# A nanobody against the active-site face of thioredoxin

The landmark of this site is a tryptophan just ahead of the catalytic cysteines of our target, thioredoxin.

Target sequence: MLLKTQSMPIEIVKIHSAEEFKQLKSDYSEKILIIDFWAVWCSPCMMFAPVFEKLQKELYKEFIFVKVNVDEVGAIAQEYRITGIPTTLFIKNDKVIHKVVGAVNEDHLRRVLEKLRSFT

Starting nanobody: QVQLQESGGGSVQAGGSLKLSCAASGRTSGIALMGWFRQAPGQDREFVATITIGGFTVYADSVKGRFTISRDNAKNTGYLQMNSLKPEDTAVYYCAADGNRWDLIGDDYDYWGQGTQVTVSS

Predicted starting complex, target first:
Amino acid sequence: MLLKTQSMPIEIVKIHSAEEFKQLKSDYSEKILIIDFWAVWCSPCMMFAPVFEKLQKELYKEFIFVKVNVDEVGAIAQEYRITGIPTTLFIKNDKVIHKVVGAVNEDHLRRVLEKLRSFT
Amino acid sequence: QVQLQESGGGSVQAGGSLKLSCAASGRTSGIALMGWFRQAPGQDREFVATITIGGFTVYADSVKGRFTISRDNAKNTGYLQMNSLKPEDTAVYYCAADGNRWDLIGDDYDYWGQGTQVTVSS
């Protein structure tokens, strides 16, 4: 059986439906998905966005960076019981392997990613 | 400033229903979050439900499936439909509103109503 290999996304993946998210998890099941849950009115989310974008530009070959607007696709946020935003989830093999609540700085997020490299 | 006024409280028998309303007035254009909290005598104030301007909802486990939060953005009014009421739901219910917070379940909202009593008898 030939396994399908997907190229890594170059850009942040913006999810607009539960169906898109399900497909993304299937396509990249063996990769770590890093998911930013956010909303337009959330000032801490706006402060966190540059940190997320910077790390995506540096690390897109290693991790899949994803954004989910809770007001657009609330079903996904409800599935993961999101109670605060921004929240960053880390998913591999359809399992949450780590969760960060709040607008963390770059050093904090880098330390989390270094720890999670042992899952790859 | 934002003022919040609750209504719809009262007394019901266990198994009954009530619908609470929270009318916001003043500078309401910035209300991204509306929430409901409750406080029974001698207890800490407890989270009940929150709703975002985009309609995302969060519920306390103790009310999930029985309570429904909603809002009418055109009327600047939030609602809490409370079904299958139990004696332990007896409390003063407070409406809260905020424009800019990360914590959807915390009780440090900027604006609060004065509360409305809900009493559920067995």

Nothing here is measured: the structures are predictions, and each effect on binding is a computed judgment of the modelled interface. Numbering runs sequentially along each chain and follows no antibody scheme.

At the outset, the binder's CDR1 and CDR2 gather around that tryptophan, Trp41. CDR2 also reaches target Asp71 and the helix beyond it, while CDR3 pairs its backbone with the target loop from Thr83 to Ile85. Each round mutates the best design so far, the incumbent.

## CDR3 along the Thr83 loop, CDR2 beside Asp71

Round 1 is L104S, in CDR3, where the leucine lies against target Thr83 and Gly84 and shares a backbone hydrogen bond with Thr83. The variant's predicted affinity is far lower than the incumbent's. The model cannot place it with confidence. Serine could make the same backbone bond, so I suspect the loss of nonpolar bulk.

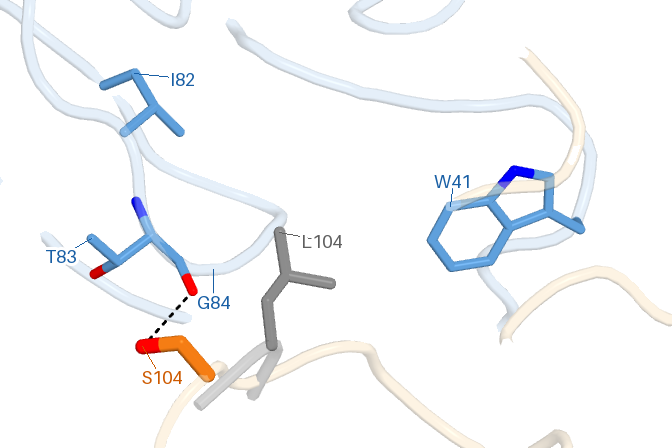
L104S, with the old side chain in gray, the new one in orange, and target Trp41, Ile82, Thr83 and Gly84 in blue. These views use one predicted model apiece and draw its polar contacts as dashes; a bond that most other predictions lack is treated as absent in the text.

Round 2, G54Y, replaces a CDR2 glycine that just grazes target Asp71. With this mutation, the complex is predicted to form far less readily. No reliable pose emerges. There may be no room for a ring, or the turn may need glycine's backbone freedom.

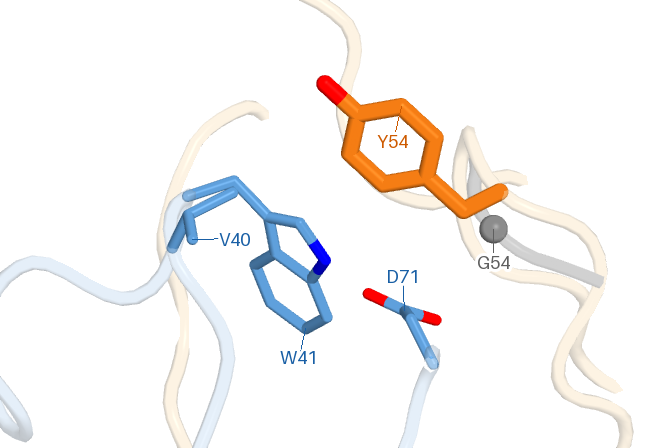
G54Y beside target Val40, Trp41 and Asp71.

Round 3 is W102Y. This CDR3 tryptophan rests on target Val101 and bonds backbone to backbone with Ile85. Modelled target engagement is comparable to that of the incumbent, which stays. Tyrosine keeps the bond and leans on target Pro44 instead, while binder Asn100 loses its bond to the target's Ser43 backbone and Leu104 leaves Gly84. The indole itself seems dispensable.

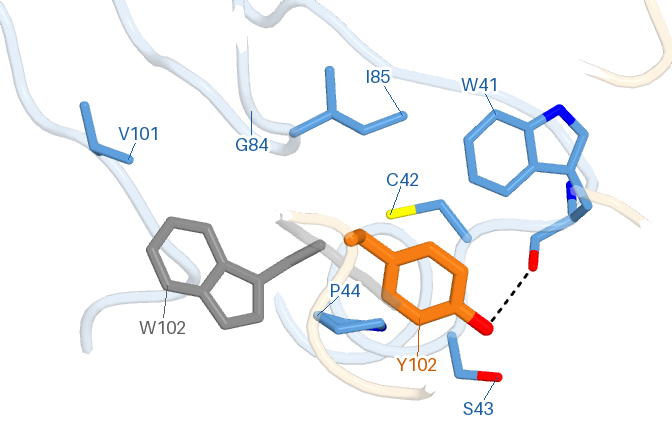
W102Y among target residues including Pro44, Ile85 and Val101.

## CDR1 and CDR2 around Trp41 and Asp71

Round 4, L33W, changes a CDR1 leucine that sits against target Trp41. Computed affinity falls far below the incumbent's. The binder no longer docks convincingly, perhaps because the larger side chain crowds the target's ring.

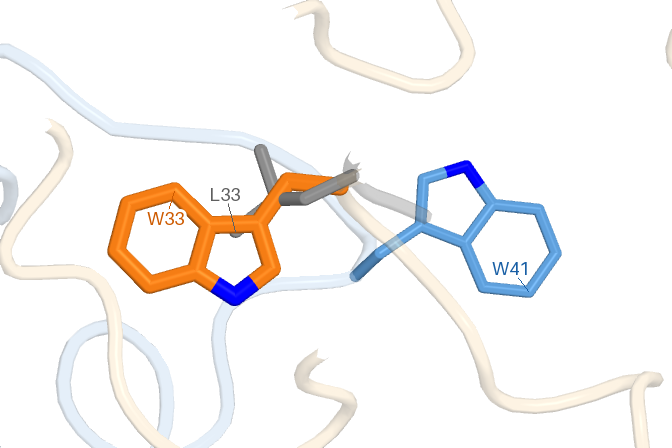
L33W next to target Trp41.

Round 5 puts L33P at the same contact with Trp41. The complex is expected to form less readily. Proline still touches the ring, and the backbone of binder Gly54 gains a hydrogen bond to target Asp71, but binder Leu104 slips off Gly84. Proline may cover the tryptophan less well or strain CDR1.

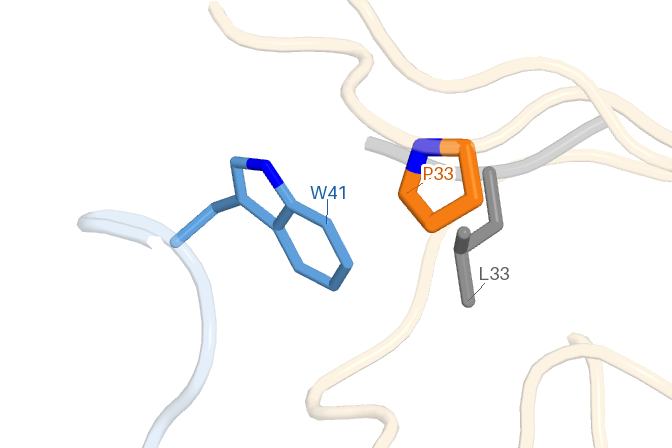
L33P next to target Trp41.

Round 6, G54K, returns to the glycine skimming target Asp71. The predicted effect is a large reduction in target engagement. There is no trustworthy pose to inspect, but any attraction between lysine and aspartate apparently fails to pay for a side chain here.

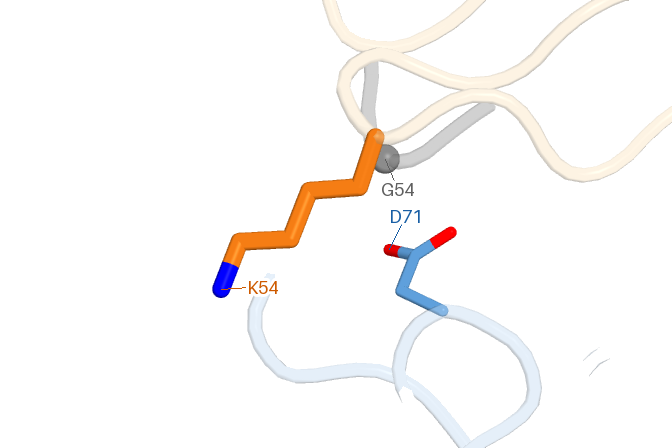
G54K beside target Asp71.

## From Thr83 across to Asp71

Round 7, still on the starting design, is I105T, at a CDR3 isoleucine resting on target Thr83. Predicted affinity is higher, and the variant becomes the incumbent. Threonine keeps that contact, binder Val58 joins it on Thr83, and the Gly54 backbone bonds to target Asp71. Binder Phe56 and Leu104 release target Gly74 and Gly84, respectively. A smaller, more polar side chain may suit the partly polar Thr83 and let the loops resettle.

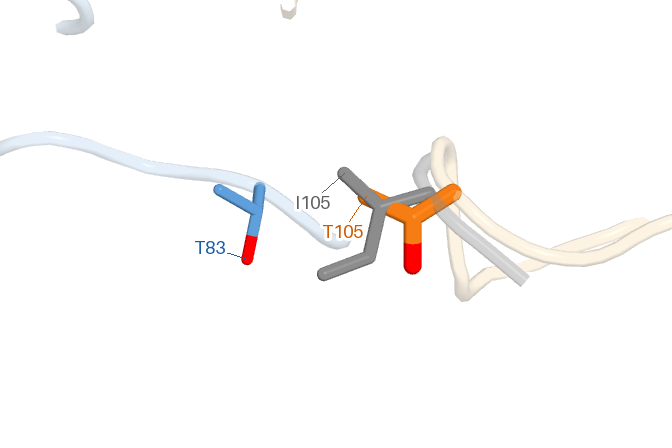
I105T against target Thr83.

Round 8 pairs G54A with G55F in CDR2. Gly54 now has its backbone bond to target Asp71, which Gly55 only brushes. With both mutations, the complex is predicted to form far less readily. The model finds no convincing arrangement. The turn may be crowded or distorted, though this round cannot apportion the blame.

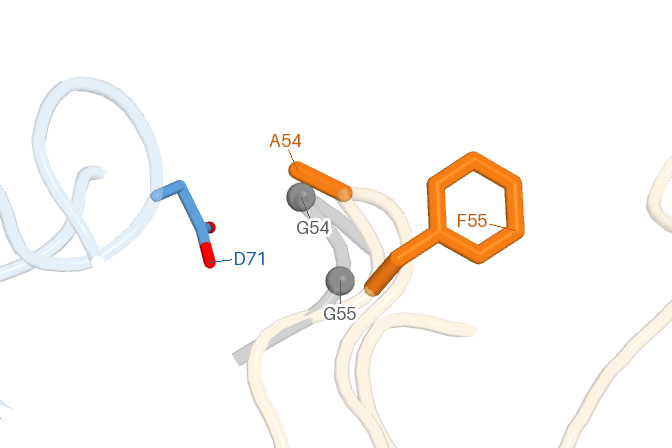
G54A and G55F beside target Asp71.

Round 9 is G54R, at that same glycine bonded to Asp71. Computed engagement is sharply reduced relative to the incumbent. Again the pose is uncertain. Arginine fares like lysine, suggesting that space or backbone geometry matters more here than complementary charge.

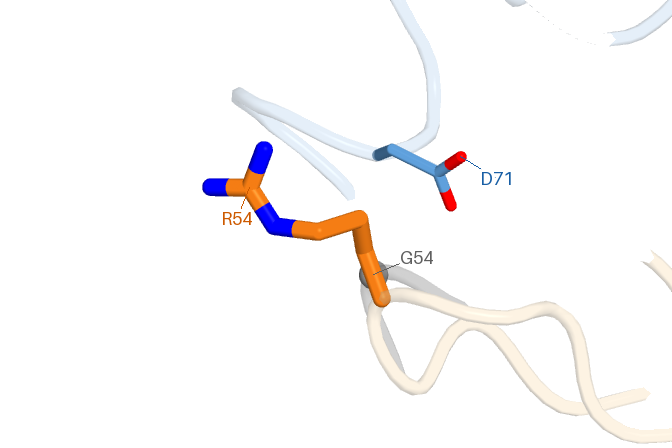
G54R beside target Asp71.

## CDR3 at the active site

Round 10 combines R101Y and L104F. Binder Arg101 makes only glancing contact with target Trp41, Cys42, Pro44 and Ile85, while Leu104 lies on Thr83 and bonds to its backbone. The double variant has higher predicted affinity, so both mutations join I105T in the incumbent.

Tyr101 now settles against target Trp41, Cys42 and Pro44 and pairs its backbone with Ile85. Phe104 keeps the Thr83 bond and spreads over Trp41, Thr83, Gly84 and Ile85. In CDR2, Ile53 picks up contact with target Trp41 and Phe56 with Gly74, while Gly54 loses its bond to Asp71. The rings plausibly fill this largely nonpolar surface better, but I cannot credit either alone.

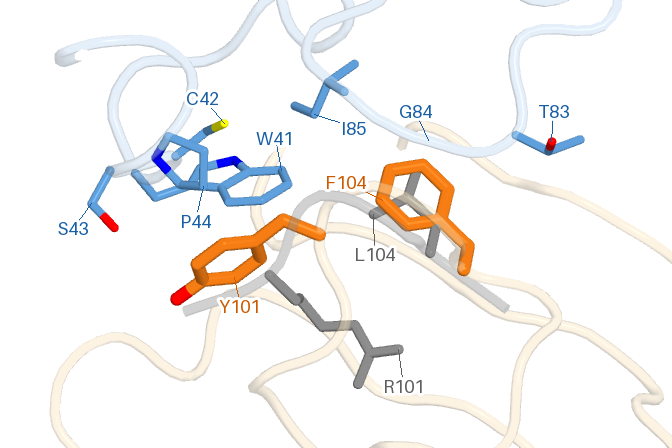
R101Y and L104F with target Trp41 to Pro44 and Thr83 to Ile85.

Round 11 is W102T. In this incumbent, the binder's tryptophan lies on target Pro44 and Val101. After the mutation, the complex is expected to form more readily, and W102T is carried forward. Threonine trades those contacts for one with the target's Gly102. With Tyr101 already covering Pro44, a compact neighbor may let CDR3 sit more comfortably.

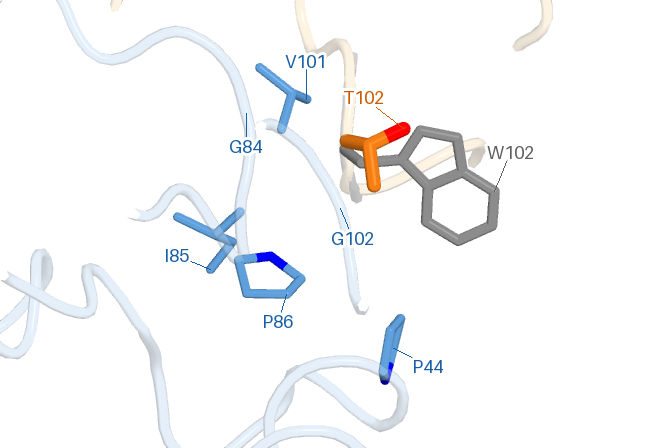
W102T among target residues including Pro44, Val101 and Gly102.

## The flanks of Trp41

Round 12 is G54L, with the binder's glycine once more just within reach of target Asp71. Predicted engagement is greatly reduced. No dependable pose results, so an aliphatic side chain seems no more welcome than an aromatic or charged one.

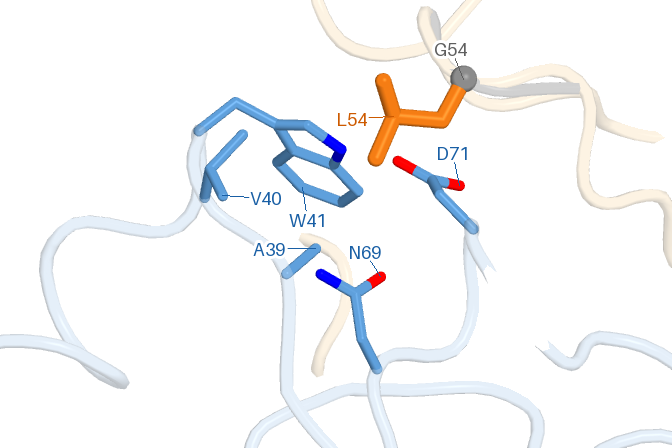
G54L laid onto the earlier design's pose, near target Trp41, Asn69 and Asp71.

Round 13, F104Y, adds a hydroxyl to the binder ring that covers target Trp41, Thr83, Gly84 and Ile85. Modelled affinity is far lower than the incumbent's. Tyrosine retains the backbone bond and the packing, except against Ile85. That small change hardly explains so large a drop; my guess is that the hydroxyl is buried without a partner.

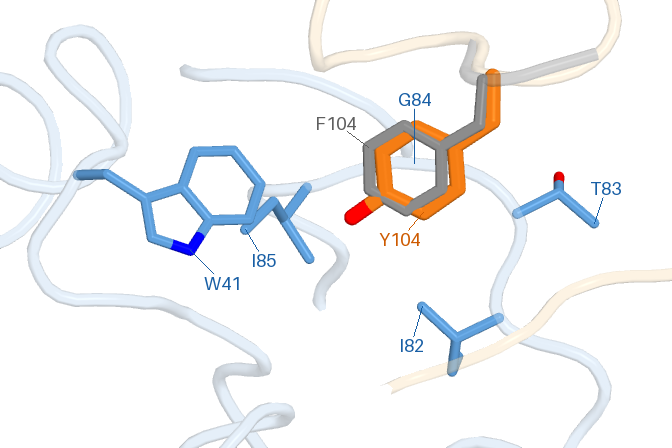
F104Y with target Trp41 and Ile82 to Ile85.

Round 14 tests G54A alone, at the glycine grazing target Asp71. The complex is predicted to form far less readily. This time there is a pose to read: the methyl presses on Asp71, binder Phe56 leaves target Val70, binder Thr57 loses a hydrogen bond to Gln78, and Tyr101 comes off target Cys42. Even a methyl appears to lever the interface out of position, which would fit the results for all the larger replacements.

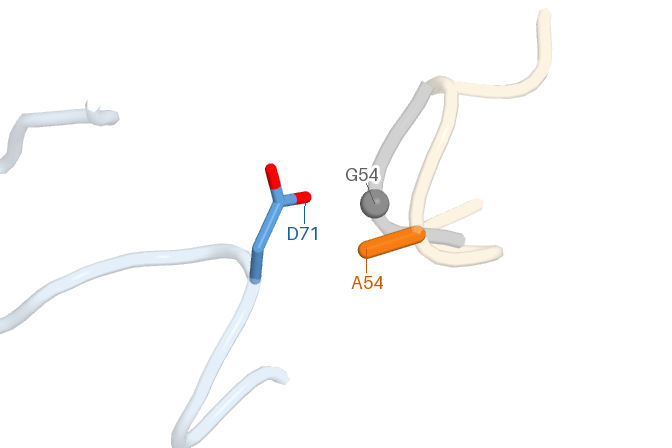
G54A beside target Asp71.

Round 15 combines T52K and T102N. In CDR2, Thr52 touches target Trp41 and hydrogen-bonds to Asp71; in CDR3, Thr102 rests on target Gly102. Their joint effect is a steep reduction in computed engagement. The model cannot settle on a binding mode. Lysine may be too long for the threonine's niche, but neither mutation is tested alone.

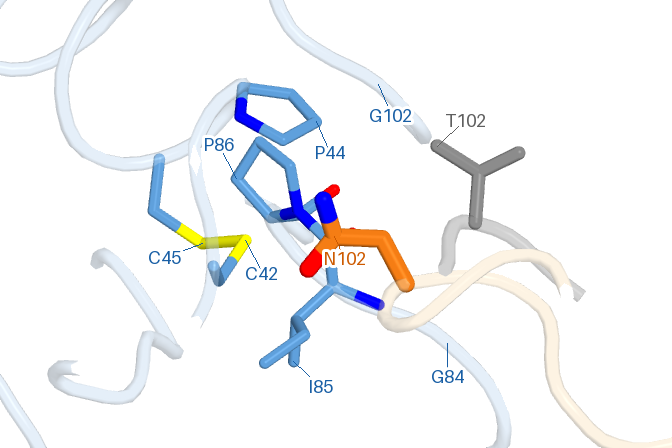
T102N, with the variant laid onto the earlier design's pose, near target Pro44, Ile85, Pro86 and Gly102.

## The interface as a whole

The best design carries R101Y, W102T, L104F and I105T. It is predicted to bind far better than the starting nanobody, and its interface is modelled with confidence.

Final sequence: QVQLQESGGGSVQAGGSLKLSCAASGRTSGIALMGWFRQAPGQDREFVATITIGGFTVYADSVKGRFTISRDNAKNTGYLQMNSLKPEDTAVYYCAADGNYTDFTGDDYDYWGQGTQVTVSS

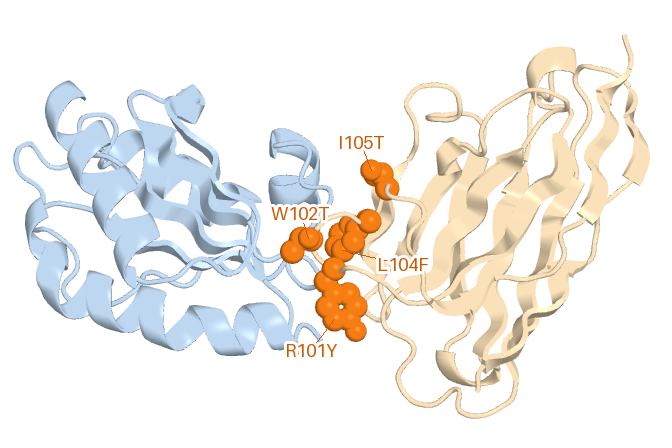
The final complex, with the target in pale blue, the binder in pale orange, and side chains that differ from the start as orange spheres.

The predictions favor a binder that surrounds target Trp41, here with Ala32, Leu33, Thr52, Ile53, Tyr101 and Phe104. The aromatic pair at 101 and 104 also anchors CDR3 through backbone bonds to target Ile85 and Thr83. Beside those rings, compact threonines are preferred at 102 and 105.

CDR2 holds the other side, with Thr52 bonded to target Asp71, Phe56 spread over Val70 and the adjoining helix, Thr57 bonded to Gln78, and Val58 on Thr83. Framework Asp61 forms a salt bridge with target Arg81, although the binder's like-charged Lys64 remains close by. No round isolates these side chains, so their importance is inferred from the pose.

The predictions argue against serine or tyrosine at binder position 104, where a large, wholly nonpolar side chain seems to fit best, and against tryptophan or proline in place of Leu33. Most consistently, they favor keeping glycine at 54, where every side chain tried, however small or suitably charged, costs a great deal of predicted affinity.